# Side-chain chemistry at a minibinder interface with RsfS

This site on the ribosomal silencing factor RsfS, from the Bacteroidota/Chlorobiota group, mixes exposed aromatic and aliphatic side chains with acids, bases and serine-bearing loops. A binder has to cover the greasy parts without stranding the polar groups between them. The candidate here is a 67-residue minibinder that meets the site with two helices.

The target sequence is: MASPDQTSSPEPSLRRTPENPSPVLAARVADAMADKRAMNISVIDLREVSSMADFFVLGTGESDLQVKAIANGIADHVQETCGEEPWKREGTDHLQWVVLDYVDVVAHVFLPDKREHYRIDRLWGEADSEIVPEDGDASDLDLLQDRLQQSSDPA

The starting binder is: MSDLEQDLLYLLYILGSQMEKFIIFLEERFKEKGGYDEEDLKEIKKEIKLNGKIIKEIEKVVEELNQ

A model of the two together, with the target as the first chain:
């Protein structure tokens, strides 16, 4: 009925570290964007730029309805695969941009206003970034591989 | 709402979100260690510089709105 207003701890703690490392979470976000046919999906690696997030994942919806669908798709997919809800969610009333903040990974969904998309890229221009190919999986991105490779090769 | 007004709201949201995470991060480090070590102070300086960049972008958008 109402959106969940869950706080499972006594007070805000960014120590809600999931069993899924941030590169995995970033890939799940990007996959959800692709499932909703977001355009211009990209991942920005912030690990050398900021301590407050590891990745931004950016995507573009063609309409306000698609932006909403993309945002809801991200929330649903991340909840299903990682058991996580956003720490913060903003922008739904404006529908020109929506942010879903999972602390280590922040999803940004925009209308096709290249000015706003370009401006966030320029702000973080020191960070490495990679575009998700239309036919590719986000888990195949080079900048996400250093965590995924270590997880898959501890034997 | 114009593109510049949307840029302003977006940048203000990002600045506010970054500051809130920063405060929570610092409180957690103090709880764990009873203070801040040299690496913590290095991280603080880095985050201050990043927030300064965001503020400069906000200033540019406000100046463009005045034109």
């Amino acid at each position: 009925m109402a959106s969940p207003d869950q706080t499972s701890s006594p007070e805000p703690s960014l120590r809600r570290t999931p069993e899924n490392p941030s590169p995995v979470l970033a890939a799940r976000v990007a996959d959800a964007m692709a499932d909703k046919r977001a355009m211009n999906i990209s991942v920005i690696d912030l690990r050398e730029v900021s301590s407050m997030a590891d990745f931004f994942v950016l995507g573009t919806g063609e309409s306000d309805l698609q932006v909403k669908a993309i945002a809801n798709g991200i929330a649903d997919h991340v909840q299903e695969t990682c058991g996580e809800e956003p720490w913060k969610r903003e922008g739904t009333d404006h529908l020109q941009w929506v942010v879903l903040d999972y602390v280590d990974v922040v999803a940004h969904v925009f209308l096709p206003d290249k000015r706003e998309h370009y401006r966030i890229d320029r702000l973080w221009g020191e960070a490495d970034s990679e575009i998700v190919p239309e036919d590719g999986d986000a888990s195949d991105l080079d900048l996400l591989q250093d965590r995924l490779q270590q997880s898959s090769d501890p034997a | 709402m114009s593109d510049l007004e949307q840029d302003l709201l977006y940048l203000l949201y990002i600045l506010g979100s970054q500051m809130e995470k920063f405060i929570i991060f610092l409180e957690e480090r103090f709880k764990e260690k009873g203070g801040y070590d040299e690496e913590d102070l290095k991280e603080i300086k880095k985050e201050i510089k990043l927030n300064g960049k965001i503020i400069k972008e906000i200033e540019k958008v406000v100046e463009e709105l005045n034109q």

All structures and outcomes below are computed predictions, and none has been checked by experiment. Each variant is made from the running best, initially the starting binder, and compared with it. Mutations always refer to the binder.

## The sheet face and the Leu123–Glu126 stretch of the target

With E20Y in place, the binder is predicted to bind RsfS less well. Glu20, on binder helix 1, lies against the target's Trp87 and forms a salt bridge with its Lys88. Tyrosine offers an aromatic surface but gives up the negative charge, which may be the costly part. The variant has no reliably modelled placement, so where the ring would go is unknown.

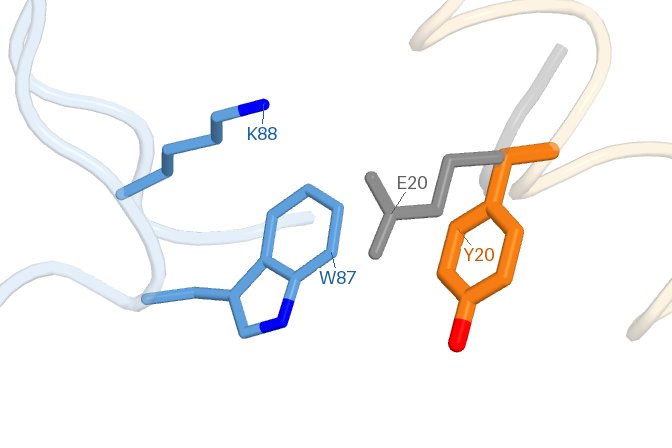
E20Y beside target Trp87 and Lys88, with the old side chain in gray, the new one in orange and target residues in blue. The close-ups each come from a single predicted structure, whose polar contacts are dashed; only those that persist from model to model count as bonds in the text.

The next variant changes helix 2 with I54W/V61Y, and the predicted outcome is a decline. The binder's Ile54 rests on target Leu123, while its Val61 only grazes target Arg119. Two bulky aromatics may be hard to accommodate here, but the model finds no dependable binding geometry, and neither mutation can be blamed alone.

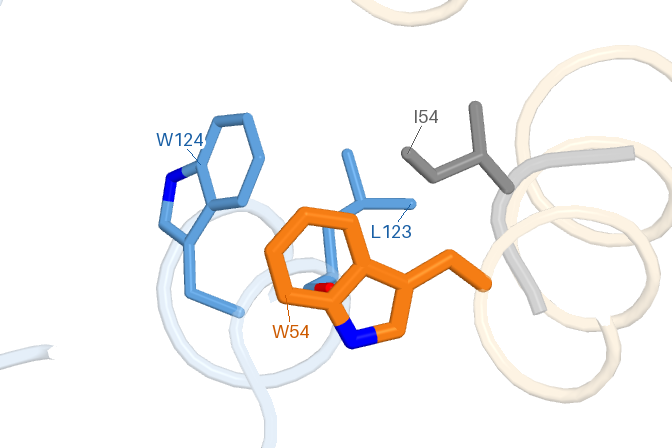
I54W with target Leu123 and Trp124.

Relative to the running best, M1T/K53W is predicted to disfavor complex formation. The binder's terminal Met1 hardly reaches target His94, whereas Lys53 on helix 2 pairs with target Glu126. Losing that salt bridge is the more obvious suspect, although the mutations come together and the resulting complex is too uncertain to inspect.

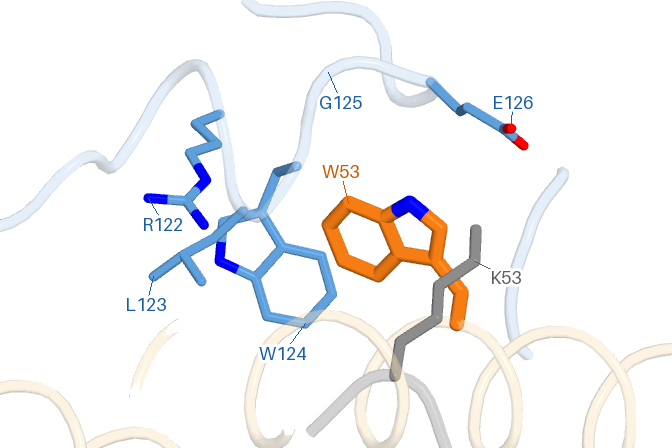
K53W alongside the target stretch from Arg122 to Glu126.

With Q6E/E20T, the expected binding is weaker. Gln6 on helix 1 sits against target Gln96 and hydrogen-bonds to target Trp97; glutamate keeps its shape but adds a charge and loses the amide donor. Threonine at binder position 20, like tyrosine earlier, cannot form a salt bridge with target Lys88. Both results fit a useful role for that bridge, though this pair yields no trustworthy structure and does not isolate it.

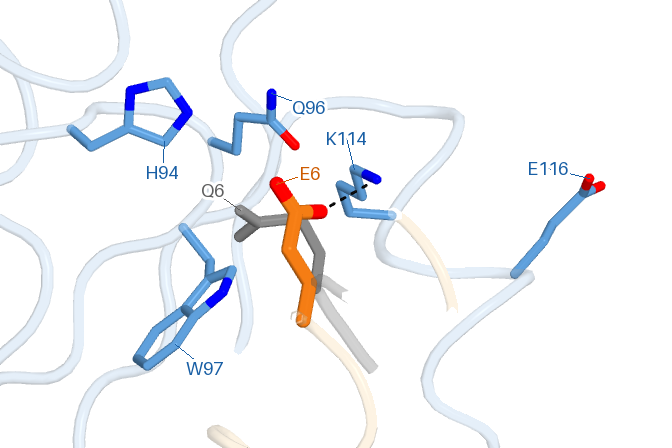
Q6E among target His94, Gln96, Trp97, Lys114 and Glu116.

A single mutation, K53Y, brings a decline in predicted binding. Again the binder cannot be placed with confidence, but this time the effect belongs to position 53 alone. Tyrosine and tryptophan both remove the positive charge facing target Glu126, which suggests that lysine suits this spot better than an aromatic ring. The starting binder remains the running best.

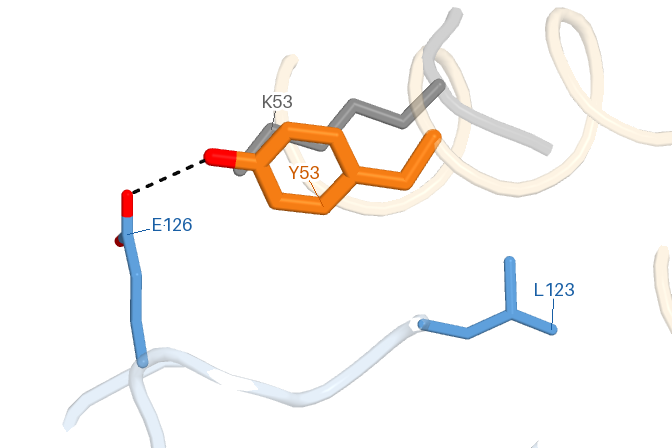
K53Y near target Leu123 and Glu126.

## The target surface around Val49 and Trp124

Compared with the running best, L50F strongly favors complex formation in the model, and it is carried forward. Leu50 on helix 2 contacts the target's Ser50 and Trp124. Phenylalanine keeps both and also reaches target Leu46, Val49 and Phe56. The likely explanation is that the larger, flat ring fills a hydrophobic recess that leucine leaves partly empty.

There are shifts elsewhere too. Binder Ile14 now meets target Val99, and binder Glu43 engages target Ser51 more closely, while the hydrogen bond from binder Ser17 to target Asp101 drops out.

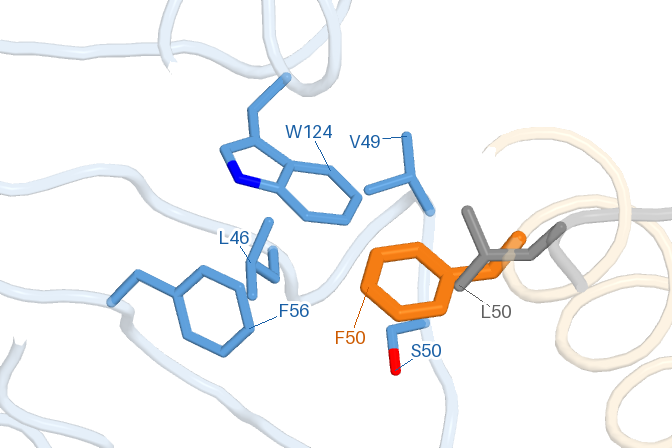
L50F with target Leu46, Val49, Ser50, Phe56 and Trp124.

## Helix 1, from target Asp101 to Arg119

With Y13F/K21R in place, the binder is predicted to bind far worse. Its Lys21 lies among the target's Leu14, Met52, Trp87 and Val103, with the amine forming a salt bridge to Asp101 and a hydrogen bond to the Val103 backbone. Arginine retains the bridge, but loses Leu14 and bonds to the Met52 backbone instead.

At binder position 13, the ring without its hydroxyl keeps target Glu90 and Val99 but trades Trp97 for Lys88 and Arg89. Binder Gln6 also loses its hold on target Gln96 and Trp97. Two conservative-looking substitutions thus seem to reseat helix 1, and either could be responsible.

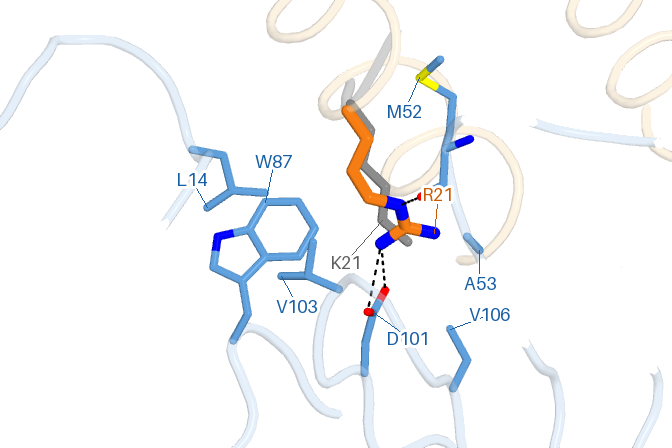
K21R amid target residues including Met52, Trp87, Asp101 and Val103.

Next comes a charge reversal on helix 1, D7K. The predicted outcome is an improvement, and this variant becomes the running best. Asp7 has a salt bridge with target Arg119, but it also presses against the like-charged Glu116. Lysine gives up the bridge and lies along target Tyr118, with hydrogen bonds involving the backbone of each residue. Relief of the repulsion and the new packing plausibly outweigh both the lost bridge and a lost contact between binder Tyr13 and target Trp97. A salt bridge is best judged together with the other charges around it.

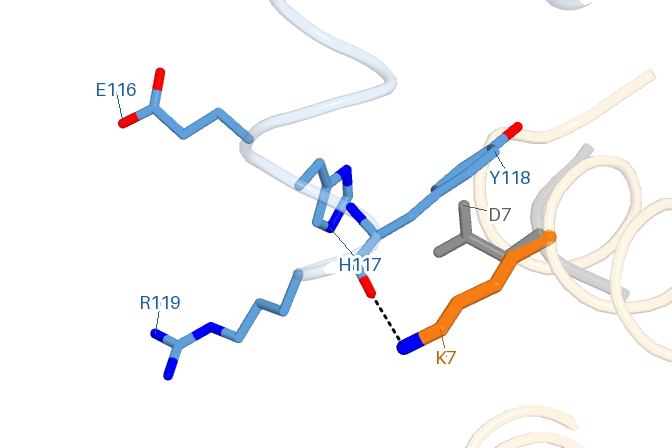
D7K beside target Glu116, His117, Tyr118 and Arg119.

Against this running best, K21N is computed to disfavor the complex heavily, and no convincing bound arrangement emerges. Asparagine is neutral and much shorter than lysine. It cannot form the salt bridge with target Asp101, and it presumably covers less of the surrounding nonpolar surface.

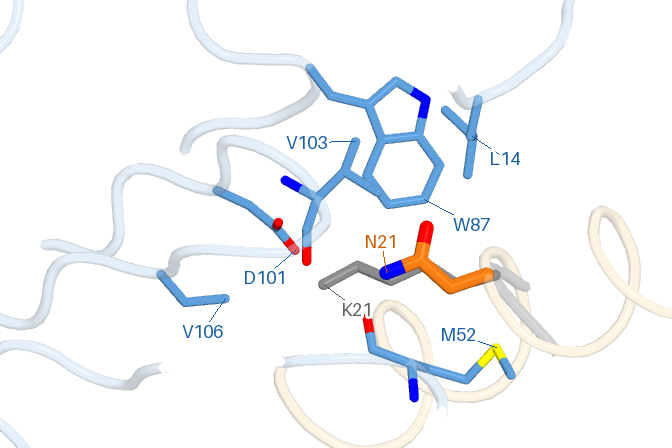
K21N, laid onto the earlier design's pose, with target Leu14, Met52, Trp87, Asp101, Val103 and Val106.

With K21F, predicted binding is also much poorer, and the docking is again uncertain. Phenylalanine could in principle suit target Met52 and Trp87, but it offers no partner to Asp101 or the Val103 backbone. Taken with the asparagine and arginine variants, this suggests that the site prefers lysine's particular combination of a slender hydrocarbon stem and a compact positive tip.

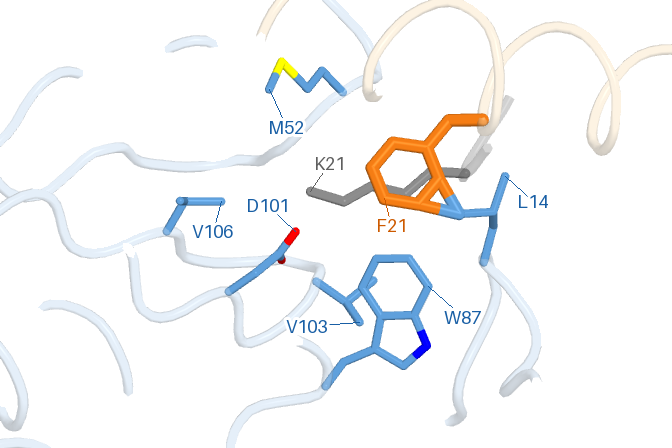
K21F with target Leu14, Met52, Trp87, Asp101, Val103 and Val106.

## The target loops at Arg47–Met52 and His94–Gln96

Helix 2 receives K46N/K53Y, and the result is a decline in modelled binding. The binder's Lys46 runs along the target loop from Glu48 to Ser51 and hydrogen-bonds to the Arg47 backbone; asparagine only skims that loop. Binder Tyr53 rests on target Trp124 but loses the bridge to Glu126, which binder Lys49 picks up. K53Y was unfavorable by itself in an earlier background, so both mutations may contribute.

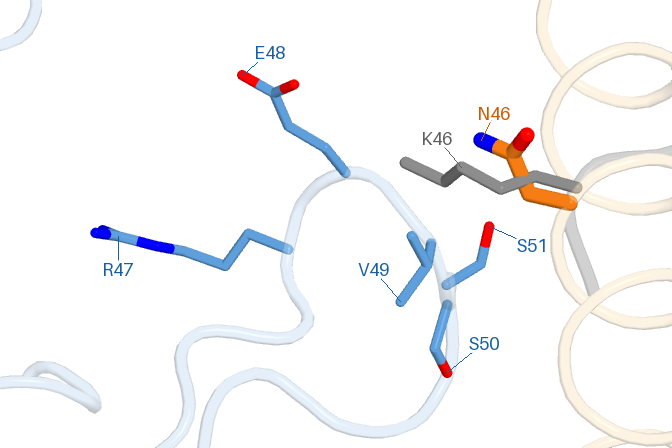
K46N along the target loop from Arg47 to Ser51.

Relative to the running best, F22N/F50L is predicted to weaken the complex greatly. Phe22 on helix 1 covers target Met52, which asparagine scarcely reaches. Returning binder position 50 to leucine loses target Leu46 and Phe56, and the binder's Tyr10 and Ile14 both come away from target Val99. The earlier L50F result makes the reversion a likely contributor, but this pair cannot tell us how much F22N adds.

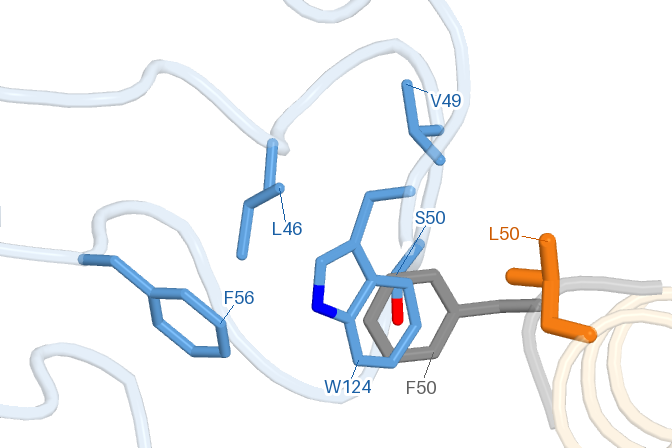
F50L with target Leu46, Val49, Ser50, Phe56 and Trp124.

With Q6Y in place, the binder is expected to bind about as well as before, so Gln6 stays. Glutamine hydrogen-bonds to target Trp97. Tyrosine bonds to the same residue through its backbone and adds packing against target His94 and Gln96, while binder Gln18 gains a hydrogen bond to target Ser50. These extra contacts bring no clear benefit, a reminder that a busier interface need not be a better one.

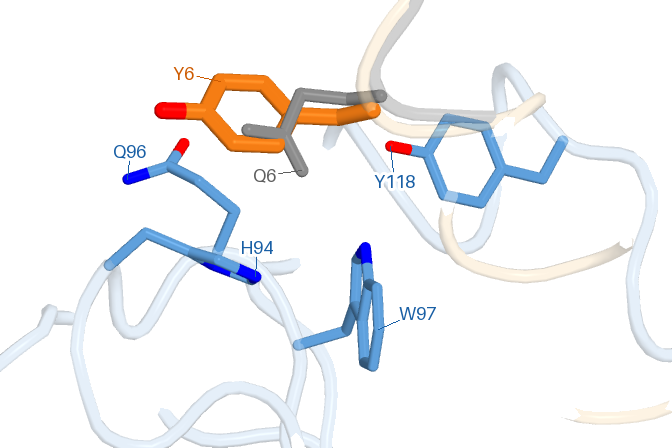
Q6Y near target His94, Gln96, Trp97 and Tyr118.

The mutation K46H, made alone, produces a steep decline in predicted binding. Histidine loses the hydrogen bond to the target's Arg47 backbone and makes only glancing contact with Glu48, Val49 and Ser51. Nearby, binder Glu43 loses its hydrogen bonds to target Ser51. Like asparagine, histidine appears to lack the reach and flexibility that let lysine follow this loop.

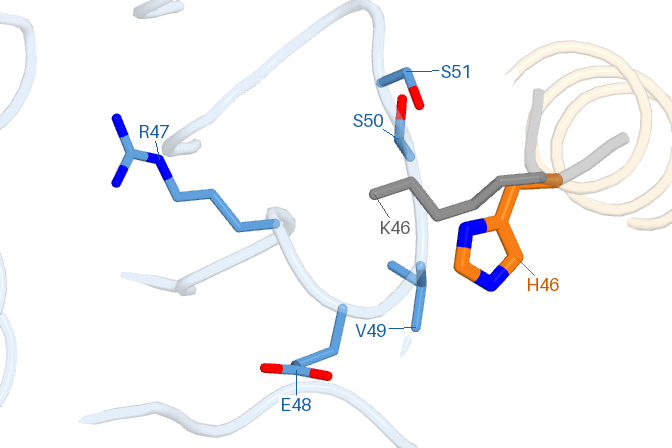
K46H beside target Arg47, Glu48, Val49, Ser50 and Ser51.

## The target's N-terminal loop, Trp124 and Met52

Set against the running best, E28V/R29T seems to favor complex formation in the model, and both mutations are kept. Glu28 on helix 1 only brushes target Ser13 and Leu14, and valine makes no lasting contact. Binder position 29 has no persistent target contact as either arginine or threonine. Elsewhere, binder Lys7 loses its bond to the backbone of target Tyr118, and binder Lys21 loses touch with target Leu14. The contacts do not explain the gain, and neither mutation can take the credit alone.

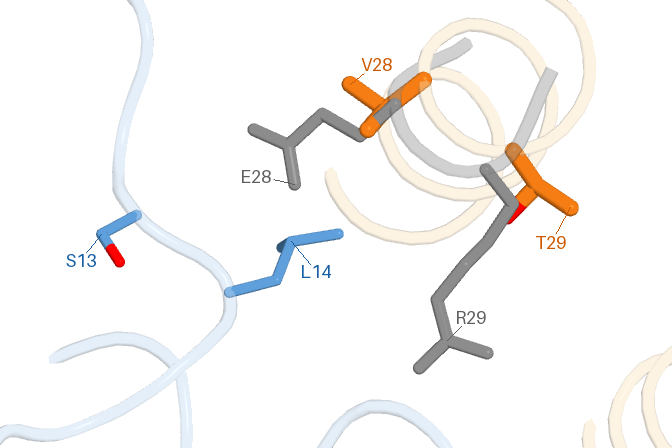
E28V/R29T with target Ser13 and Leu14.

With I54S, the binder is predicted to bind much less well. In the running best, Ile54 on helix 2 leans on target Trp124, whereas the small, polar serine has no stable target contact. Binder Phe50, one helical turn away, also loses target Leu46 and Phe56. Ile54 may therefore both cover the tryptophan and help keep the neighboring ring seated.

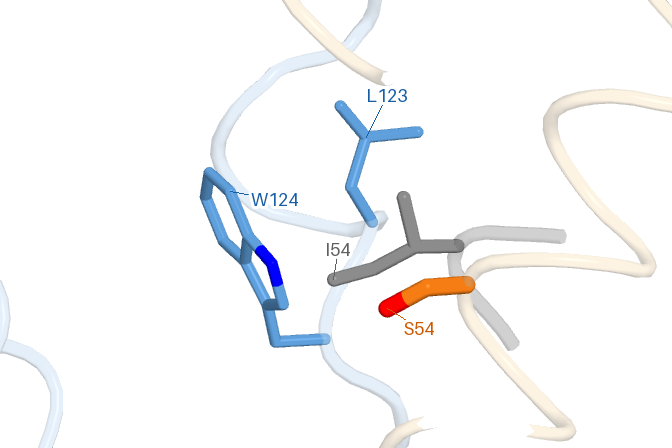
I54S next to target Leu123 and Trp124.

On helix 1, F22I gives a large drop in predicted binding. Isoleucine is still hydrophobic, but it is shorter and beta-branched, and it makes only marginal contact with target Met52. The binder also loses the Glu43 hydrogen bond and the Lys46 packing at target Ser51. Since asparagine at position 22 likewise falls short of Met52, the reach and broad face of phenylalanine probably matter more than hydrophobicity alone.

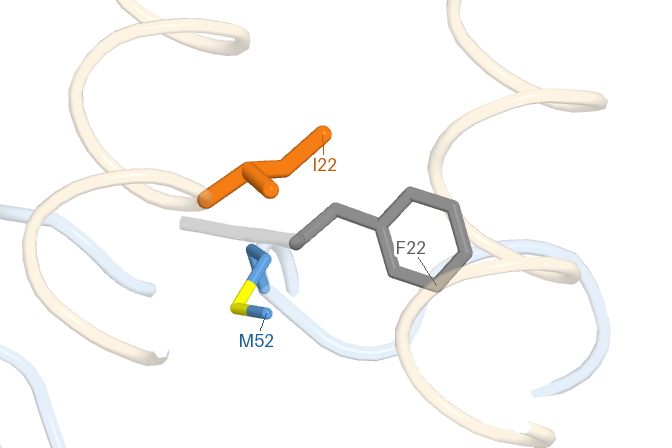
F22I beside target Met52.

## The interface as a whole

The best design overall is D7K/E28V/R29T/L50F, which is predicted to bind far better than the start and has a confidently modelled interface.

Its sequence is: MSDLEQKLLYLLYILGSQMEKFIIFLEVTFKEKGGYDEEDLKEIKKEIKFNGKIIKEIEKVVEELNQ

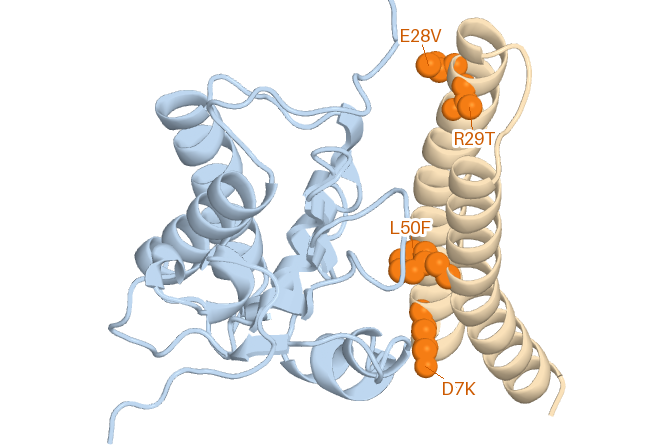
The whole final complex, with the target in pale blue, the binder in pale orange and the side chains that differ from the start as orange spheres.

The predictions favor a binder with well-fitted hydrophobic anchors: Phe50 in the recess lined by target Leu46, Val49, Phe56 and Trp124, Ile54 beside it on Trp124, and Phe22 over target Met52. Smaller side chains fare badly at all three positions. Bulk is no general remedy, though, as the variant carrying tryptophan at 54 and tyrosine at 61 also loses ground.

Around those anchors, the models prefer long, charged side chains matched to their surroundings. The strongest cases are binder Lys21, reaching target Asp101 and the Val103 backbone, and binder Lys46, following the target's Arg47–Ser51 loop. They also favor keeping binder Glu20 opposite target Lys88 and binder Lys53 opposite target Glu126, and using lysine rather than aspartate at position 7, near target Glu116 and Tyr118. Position 6 accepts glutamine or tyrosine, and Val28 with Thr29 helps for reasons that remain unclear. The changes to avoid, on these predictions, are shrinking the anchors, shortening Lys21 or Lys46, and exchanging the paired charges at 20, 21 or 53 for aromatic rings.